The target is a YokE-like PH domain-containing protein from Alkalicoccobacillus.

Target sequence: MNTFKEQVAPLGKTYLLVYSKHLETLQSLLDSDENILTIGAQSIKRNRIFAITESRLIIVTFDGKGKEHQIFEQDKIQNIRVKPKMLYYDVSFNYNEEKYNYFPEEGIKLFSPITGSEVHN

Starting minibinder sequence: SEEEEEDRILLEANELFSASPKAKALFKKFLAKEAKKLGVKPDQVSDRQLAKIFKKFLKGPYKEMLAAEQ

Backbone model:
């Protein structure tokens, strides 16, 4: 089992510094034996960190517009779409009959635990 | 359709910038200048205008970048 630091390291040194408050919140939201499988960031429109664990998608938002987090159980996520845009990905899905839309900088590898599609690179 | 062509151009750009961080950084600088001419922030530029700006980038700054790498 890798440490939290090792699990978030794929973000890279700059983003680890820039998103340090997001990551503190993320760490507090994890169960003690819960592991991050993929991690990603959004810097357009809002500042967010995305973590996909064995069972959940956790999104931490912290910027000038406010502080919030959202937690989605993976098996209840429906109709996920990951569409490339020029400088980010347009990701949408349904959860409890509501539609959600996010703009991570990289979306295919990030959401691969849910989509099952890792090989597009 | 125009929308499908725009999507193809945006995908091409995404693939280029994934393969070349240098090109991505150069494009971000170019986009900031083009967005300023339009009176908007870079993240407010429409997909249609982004596709046009990318085409300009390929013919100008990107071509110059490739020539300089020779």
């Amino acid at each position: 089992m890798n440490t939290f630091k090792e699990q978030v390291a794929p973000l890279g040194k700059t983003y680890l510094l820039v998103y340090s408050k997001h990551l503190e919140t993320l760490q507090s939201l994890l169960d003690s034996d819960e592991n991050i499988l993929t991690i990603g960031a959004q810097s357009i429109k809002r500042n967010r960190i995305f973590a996909i664990t064995e069972s959940r998608l956790i999104i931490v938002t912290f910027d000038g517009k406010g502080k919030e987090h959202q937690i989605f159980e993976q098996d209840k996520i429906q109709n996920i779409r990951v569409k490339p845009k020029m400088l980010y990905y347009d990701v949408s899905f349904n959860y409890n009959e509501e539609k959600y839309n996010y703009f991570p900088e990289e979306g295919i590898k990030l959401f691969s635990p849910i989509t099952g599609s890792e090989v597009h690179n | 359709s125009e929308e499908e062509e725009e999507d193809r151009i945006l995908l091409e750009a995404n693939e280029l910038f994934s393969a070349s961080p240098k090109a991505k950084a150069l494009f971000k600088k170019f986009l900031a200048k083009e967005a300023k001419k339009l009176g908007v922030k870079p993240d407010q530029v429409s997909d249609r205008q982004l596709a046009k700006i990318f085409k300009k980038f390929l013919k100008g700054p990107y071509k110059e970048m490739l020539a300089a790498e020779q």

All structures and binding effects described here are computed predictions, not measurements.

The first round introduces L31E+D43E+L50F into the binder. Leu31, in helix 2, grazes target Leu87, the loop residue Asp43 has no stable partner, and Leu50, in helix 3, rests against target Met86. The variant is predicted to bind less favorably than the starting design, which remains the reference, the best design so far. The variant cannot be placed reliably on the target, so no contacts explain the loss, although a charge replacing Leu31 may disturb the packing of the helices.

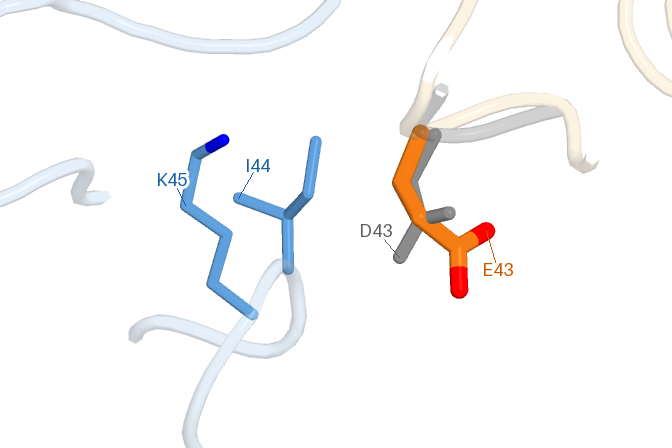
D43E near target Ile44 and Lys45, overlaid on the reference pose, with the old side chain gray, the new one orange and target residues blue. The close-ups each come from a single predicted structure, whose polar contacts are dashed; the text counts only contacts that most of the models share.

Round 2 makes D7E+L10M+L50K. In helix 1, Asp7 forms a salt bridge with target Lys83, while Leu10 joins Leu50 against target Met86. With these mutations, we expect much tighter binding, and the variant becomes the reference. Met10 and Lys50 both keep contact with target Met86, whereas Glu7 only brushes target Lys83, suggesting that the salt bridge is dispensable. Flexible, unbranched side chains may fit around the target methionine better than leucines, but no single mutation can be credited.

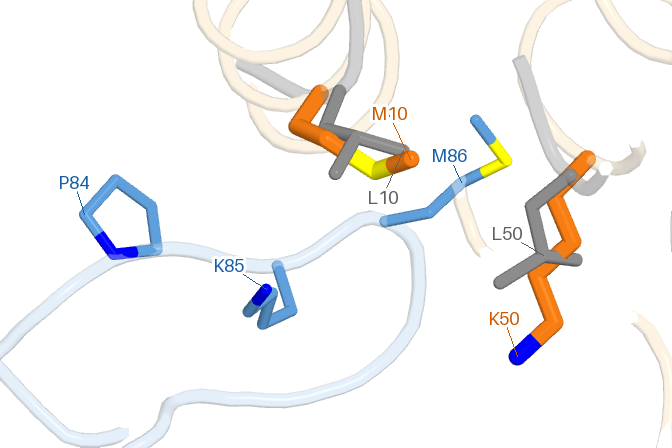
L10M+L50K beside target Pro84, Lys85 and Met86.

Round 3 tries M10L+N14D+A51R. Met10 lies against target Met86, which Ala51 of helix 3 just reaches. Asn14, in helix 1, contacts target Pro84 and Tyr89 and hydrogen-bonds to Tyr89 and the Lys85 backbone. The predictions mark this combination as a heavy loss for binding, and it is discarded. No dependable pose emerges. Aspartate lacks the hydrogen-bond donor of asparagine, and arginine needs much more room than alanine; either could be responsible.

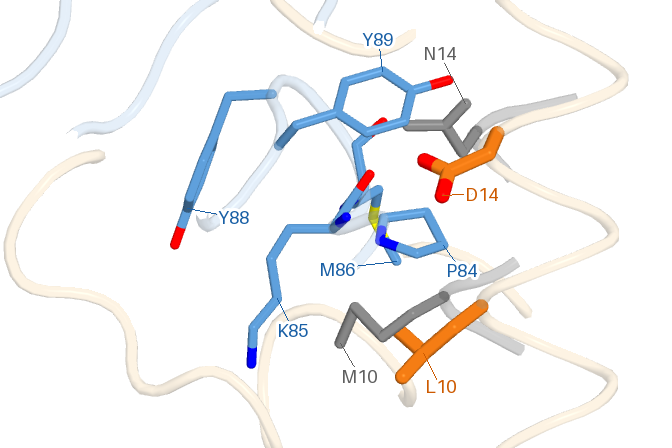
M10L+N14D overlaid on the reference pose, with target Pro84, Lys85, Met86 and Tyr89.

In round 4, E7V+L11P+D47E alters the light contact of Glu7 with target Lys83, the packing of Leu11 against target Pro84, and the salt bridge from Asp47 to target Lys85. The predicted effect on affinity is strongly detrimental, and the reference stands. The new contacts are uncertain, but proline is a plausible cause, since it would interrupt the backbone hydrogen bonding of helix 1.

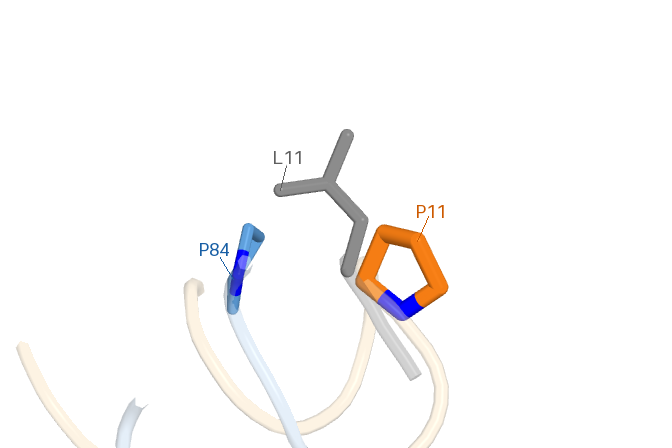
L11P overlaid on the reference pose, beside target Pro84.

Round 5 introduces F17Q+A51G+F54W. Phe17, in helix 1, covers target Met86 and Leu87. From helix 3, Phe54 presses on the same methionine and Ala51 skims it. On evaluation, the combination is predicted to hurt binding badly and is dropped. With no trustworthy pose, one can only infer that glutamine removes useful nonpolar surface, or that tryptophan and glycine upset the fit of helix 3.

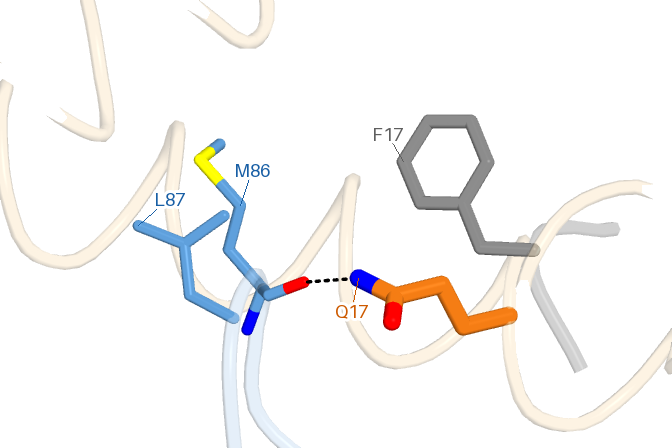
F17Q beside target Met86 and Leu87.

Round 6 applies N14M+D47Q+K50Y. Asn14 bonds to the backbone of target Lys85, Asp47 pairs with its charge, and Lys50 flanks target Met86. The mutations severely compromise predicted affinity and are not kept. The binding geometry is unresolved, but methionine cannot replace the amide's hydrogen bonds and glutamine cannot form a salt bridge, so both polar links to target Lys85 probably suffer.

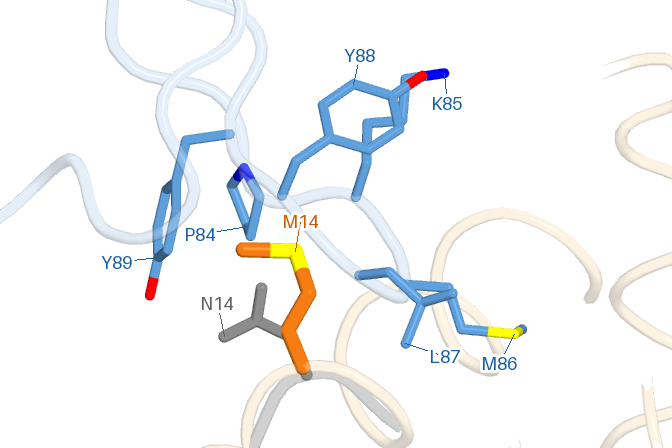
N14M overlaid on the reference pose, with target Pro84 through Tyr89.

Round 7 combines A13L+N14D+F27Y+K50N. Ala13 and Lys50 adjoin target Met86, Phe27 of helix 2 meets target Met86 and Leu87, and Asn14 bonds to target Lys85 and Tyr89. The variant is predicted to bind far less favorably than the reference and is set aside, without a well-defined pose. N14D again accompanies a loss, although added bulk at position 13 or added polarity at position 27 could equally spoil the pocket around target Met86.

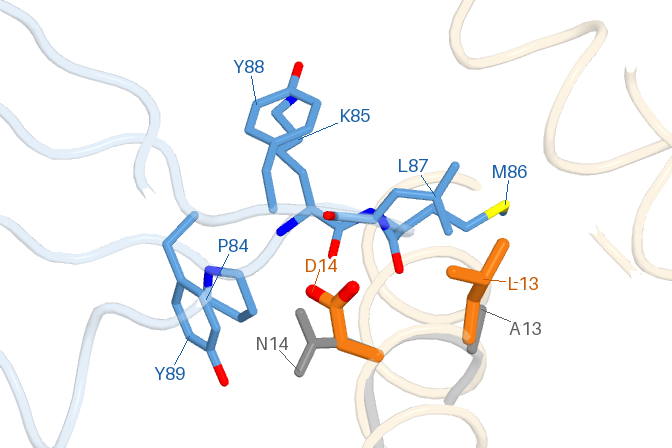
A13L+N14D overlaid on the reference pose, with target Pro84 through Tyr89.

Round 8 makes A13M+S18A+A51G. Ala13 touches target Met86, Ala51 does so only faintly, and Ser18 of helix 1 has no persistent contact. If we introduce these changes, we expect much looser binding, so the reference is retained. No reliable contacts are available. Methionine at position 13 may take space needed by the target's own methionine, and glycine may loosen helix 3.

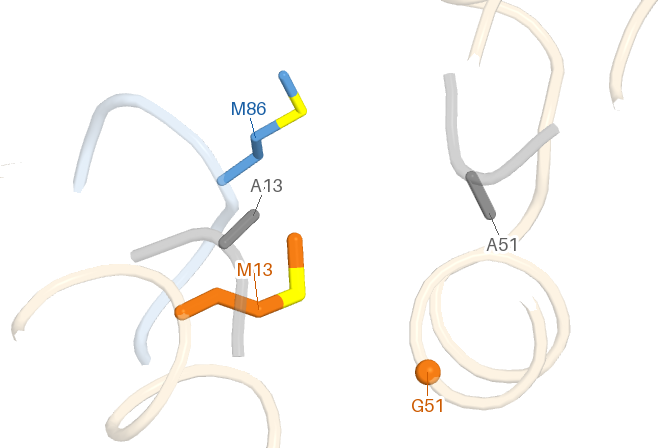
A13M+A51G around target Met86.

In round 9, N14W+K24I+K50L replaces Asn14, beside target Pro84 and Tyr89, along with Lys24 of helix 2, against target Leu87, and Lys50, against target Met86. This set counts as a major predicted loss for binding and is rejected. Its placement is uncertain. Tryptophan may be too large to sit so near the target backbone, and K50L also undoes one of the round 2 mutations.

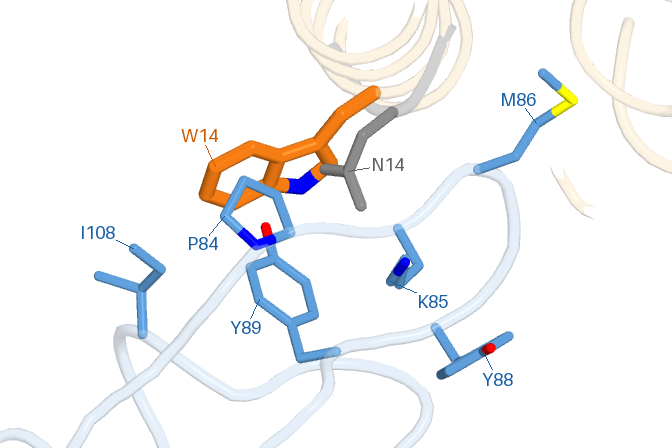
N14W overlaid on the reference pose, with target Pro84, Met86, Tyr89 and Ile108.

Round 10 tests E7D+L11K+F27Y. Glu7 lies at the edge of target Lys83, Leu11 on target Pro84, and Phe27 across target Met86 and Leu87. The expected effect on affinity is sharply detrimental, leaving the reference unchanged. The model settles on no clear pose. A hydroxyl at position 27 may be hard to bury between nonpolar side chains, and Lys11 could repel target Lys83.

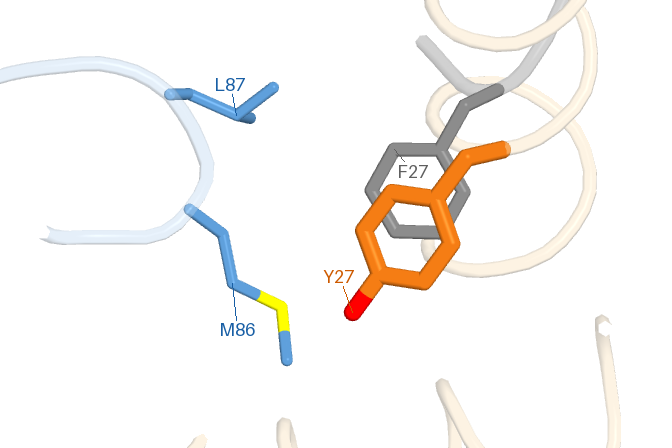
F27Y beside target Met86 and Leu87.

Round 11 introduces E7D+L11A+N14S+F54Y. Glu7 grazes target Lys83, Leu11 and the hydrogen-bonding Asn14 meet target Pro84, and Phe54 borders target Met86. In the computed evaluation, the set greatly hurts binding and is not carried forward. No credible pose explains why. Shortening three side chains along helix 1 while enlarging one on helix 3 may leave the surfaces mismatched in this sequence background.

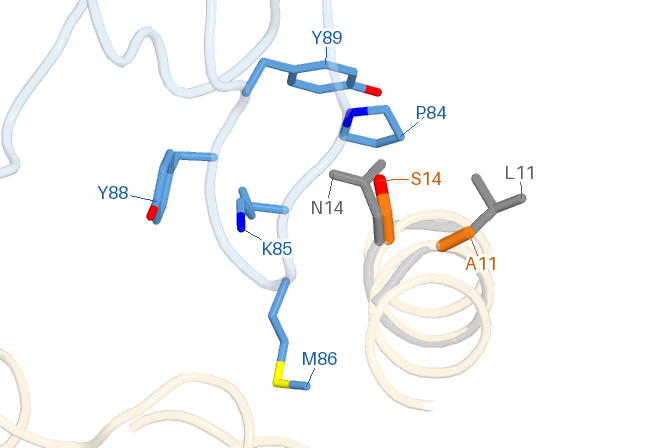
L11A+N14S overlaid on the reference pose, with target Pro84, Lys85, Met86 and Tyr89.

Round 12, E7K+L31M+A51Q, changes three marginal contacts, those of Glu7, Leu31 and Ala51 with target Lys83, Leu87 and Met86, respectively. The mutations are predicted to compromise affinity substantially, and the reference holds. Although the new geometry is unknown, Lys7 would bring positive charge toward target Lys83, and glutamine may crowd position 51.

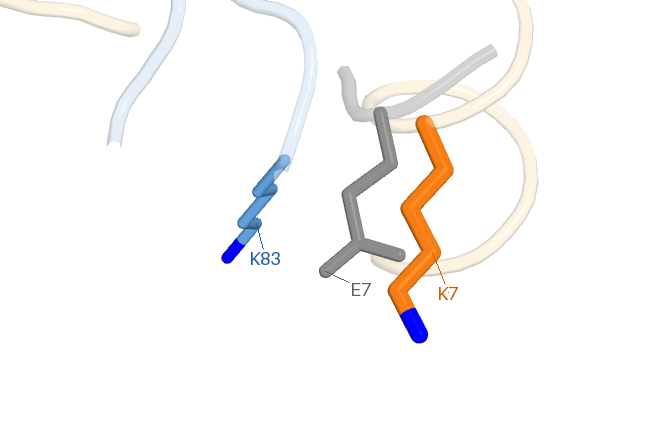
E7K overlaid on the reference pose, near target Lys83.

Round 13 makes E7K+K24R+F27L. Glu7 is close to target Lys83, while Lys24 and Phe27 share target Leu87, with Phe27 also reaching target Met86. The variant is expected to bind far less favorably than the reference and is abandoned. It has no dependable pose. Charge repulsion may again contribute, as may the smaller nonpolar surface of leucine at position 27.

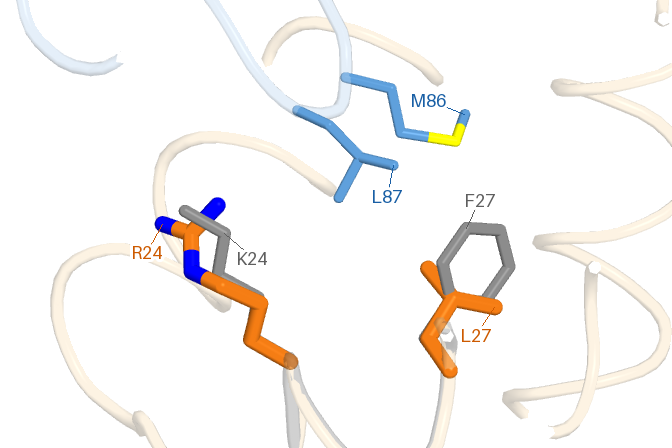
K24R+F27L overlaid on the reference pose, with target Met86 and Leu87.

Round 14 applies E7Q+F17W+F27M+K50R. Both phenylalanines contact target Met86 and Leu87, Lys50 lies along target Met86, and Glu7 brushes target Lys83. With these mutations, we expect looser binding, and the reference stays. Gln7 lightly touches target Lys83 and Pro84. Trp17 keeps target Leu87 and hydrogen-bonds to the Met86 backbone, while Met27 and Arg50 contact only target Met86. Elsewhere, Met10 gains target Pro84 and Lys24 forms a salt bridge with target Glu105, but Asn14 loses its packing with target Pro84 and its bond to Tyr89. The added polar contacts apparently do not repay the lost interactions.

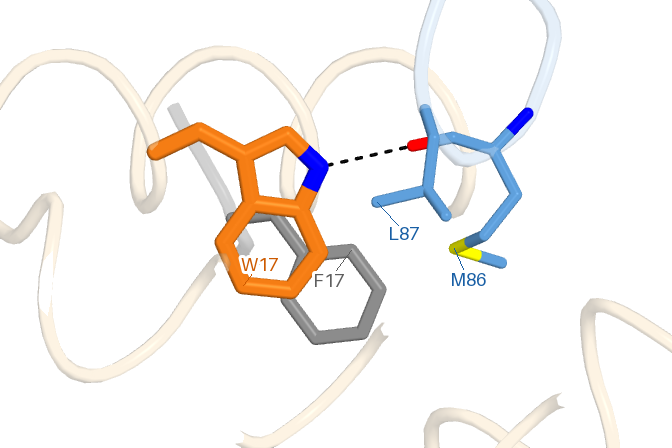
F17W beside target Met86 and Leu87.

Round 15 tries L11A+A13G+F54Y. Leu11 rests on target Pro84, and Ala13 and Phe54 both abut target Met86. The predictions make this a win for binding, and the variant becomes the reference. Ala11 still meets target Pro84 and Tyr54 still meets target Met86, which Gly13 now scarcely reaches. Met10 gains contact with target Pro84. Asn14 gives up its bond to target Tyr89 but now packs against target Met86 and bonds to its backbone. Smaller side chains may let helix 1 settle closer to the target loop, though the three effects cannot be separated.

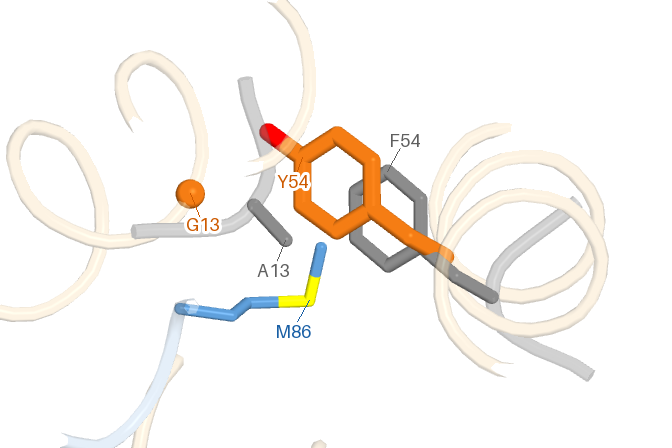
A13G+F54Y around target Met86.

Round 16 introduces E7D+N14S+S20N+K55D. In this reference, Glu7 skims target Pro84, and Asn14 contacts target Pro84, Met86 and Tyr89 while bonding to the target backbone at Lys85, Met86 and Tyr88. Ser20, in a loop, and Lys55, in helix 3, have no lasting target contact. On evaluation, the set is predicted to help binding and is adopted. Asp7 just reaches target Lys83, and Ser14 keeps only the bond to the target Met86 backbone. Met10 and Ala11 lose target Pro84, and Lys24 loses a salt bridge that it makes with target Glu105 in the preceding reference. These contacts do not explain the gain.

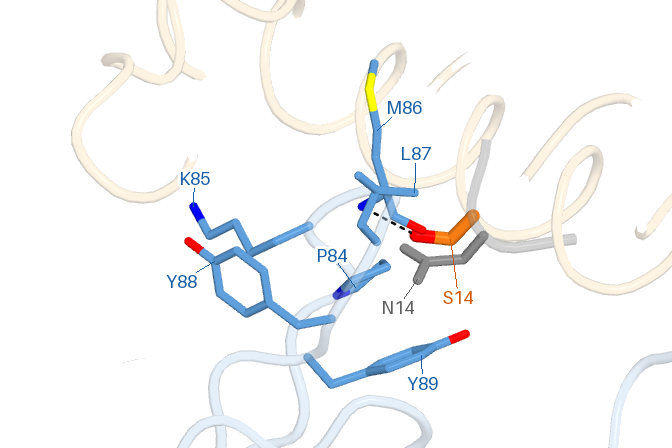
N14S beside target Pro84 through Tyr89.

The round 16 variant is the best design overall and is predicted to bind far better than the start. It carries L10M+L11A+A13G+N14S+S20N+L50K+F54Y+K55D, with position 7 restored to aspartate. It contains every mutation of round 11 and differs from that poorly ranked variant only by A13G+S20N+K55D, which shows how strongly the predictions depend on context. Gly13, sitting near target Met86, is a plausible reason, but no variant isolates it.

Final sequence: SEEEEEDRIMAEGSELFSANPKAKALFKKFLAKEAKKLGVKPDQVSDRQKAKIYDKFLKGPYKEMLAAEQ

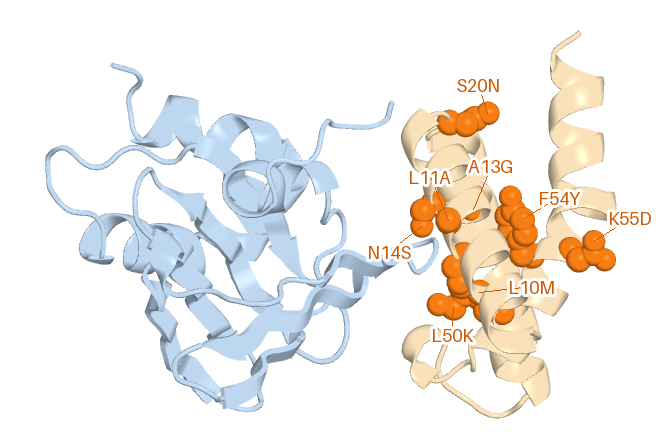
The final complex, with the target pale blue, the binder pale orange and side chains that differ from the start as orange spheres.

Against this target, the predictions favor a binder that encloses the loop bearing Lys85, Met86 and Leu87. Binder Phe17 and Phe27 cover both nonpolar residues, and every variant replacing either fares worse, though always alongside other mutations. Met10, Lys50 and Tyr54 complete the pocket for target Met86 with flexible or aromatic side chains, while Lys24 and Lys28 lie along target Leu87 and Asp43 meets target Ile44. Polar groups hold the loop itself: acidic Asp47 pairs with target Lys85, Lys50 bonds to that residue's backbone, and a small donor at position 14, asparagine or serine according to context, also bonds to the loop backbone. The favored designs keep positions 13 and 51 small. They avoid bulk or negative charge at position 14, proline within helix 1, and lysine at positions 7 and 11, near target Lys83.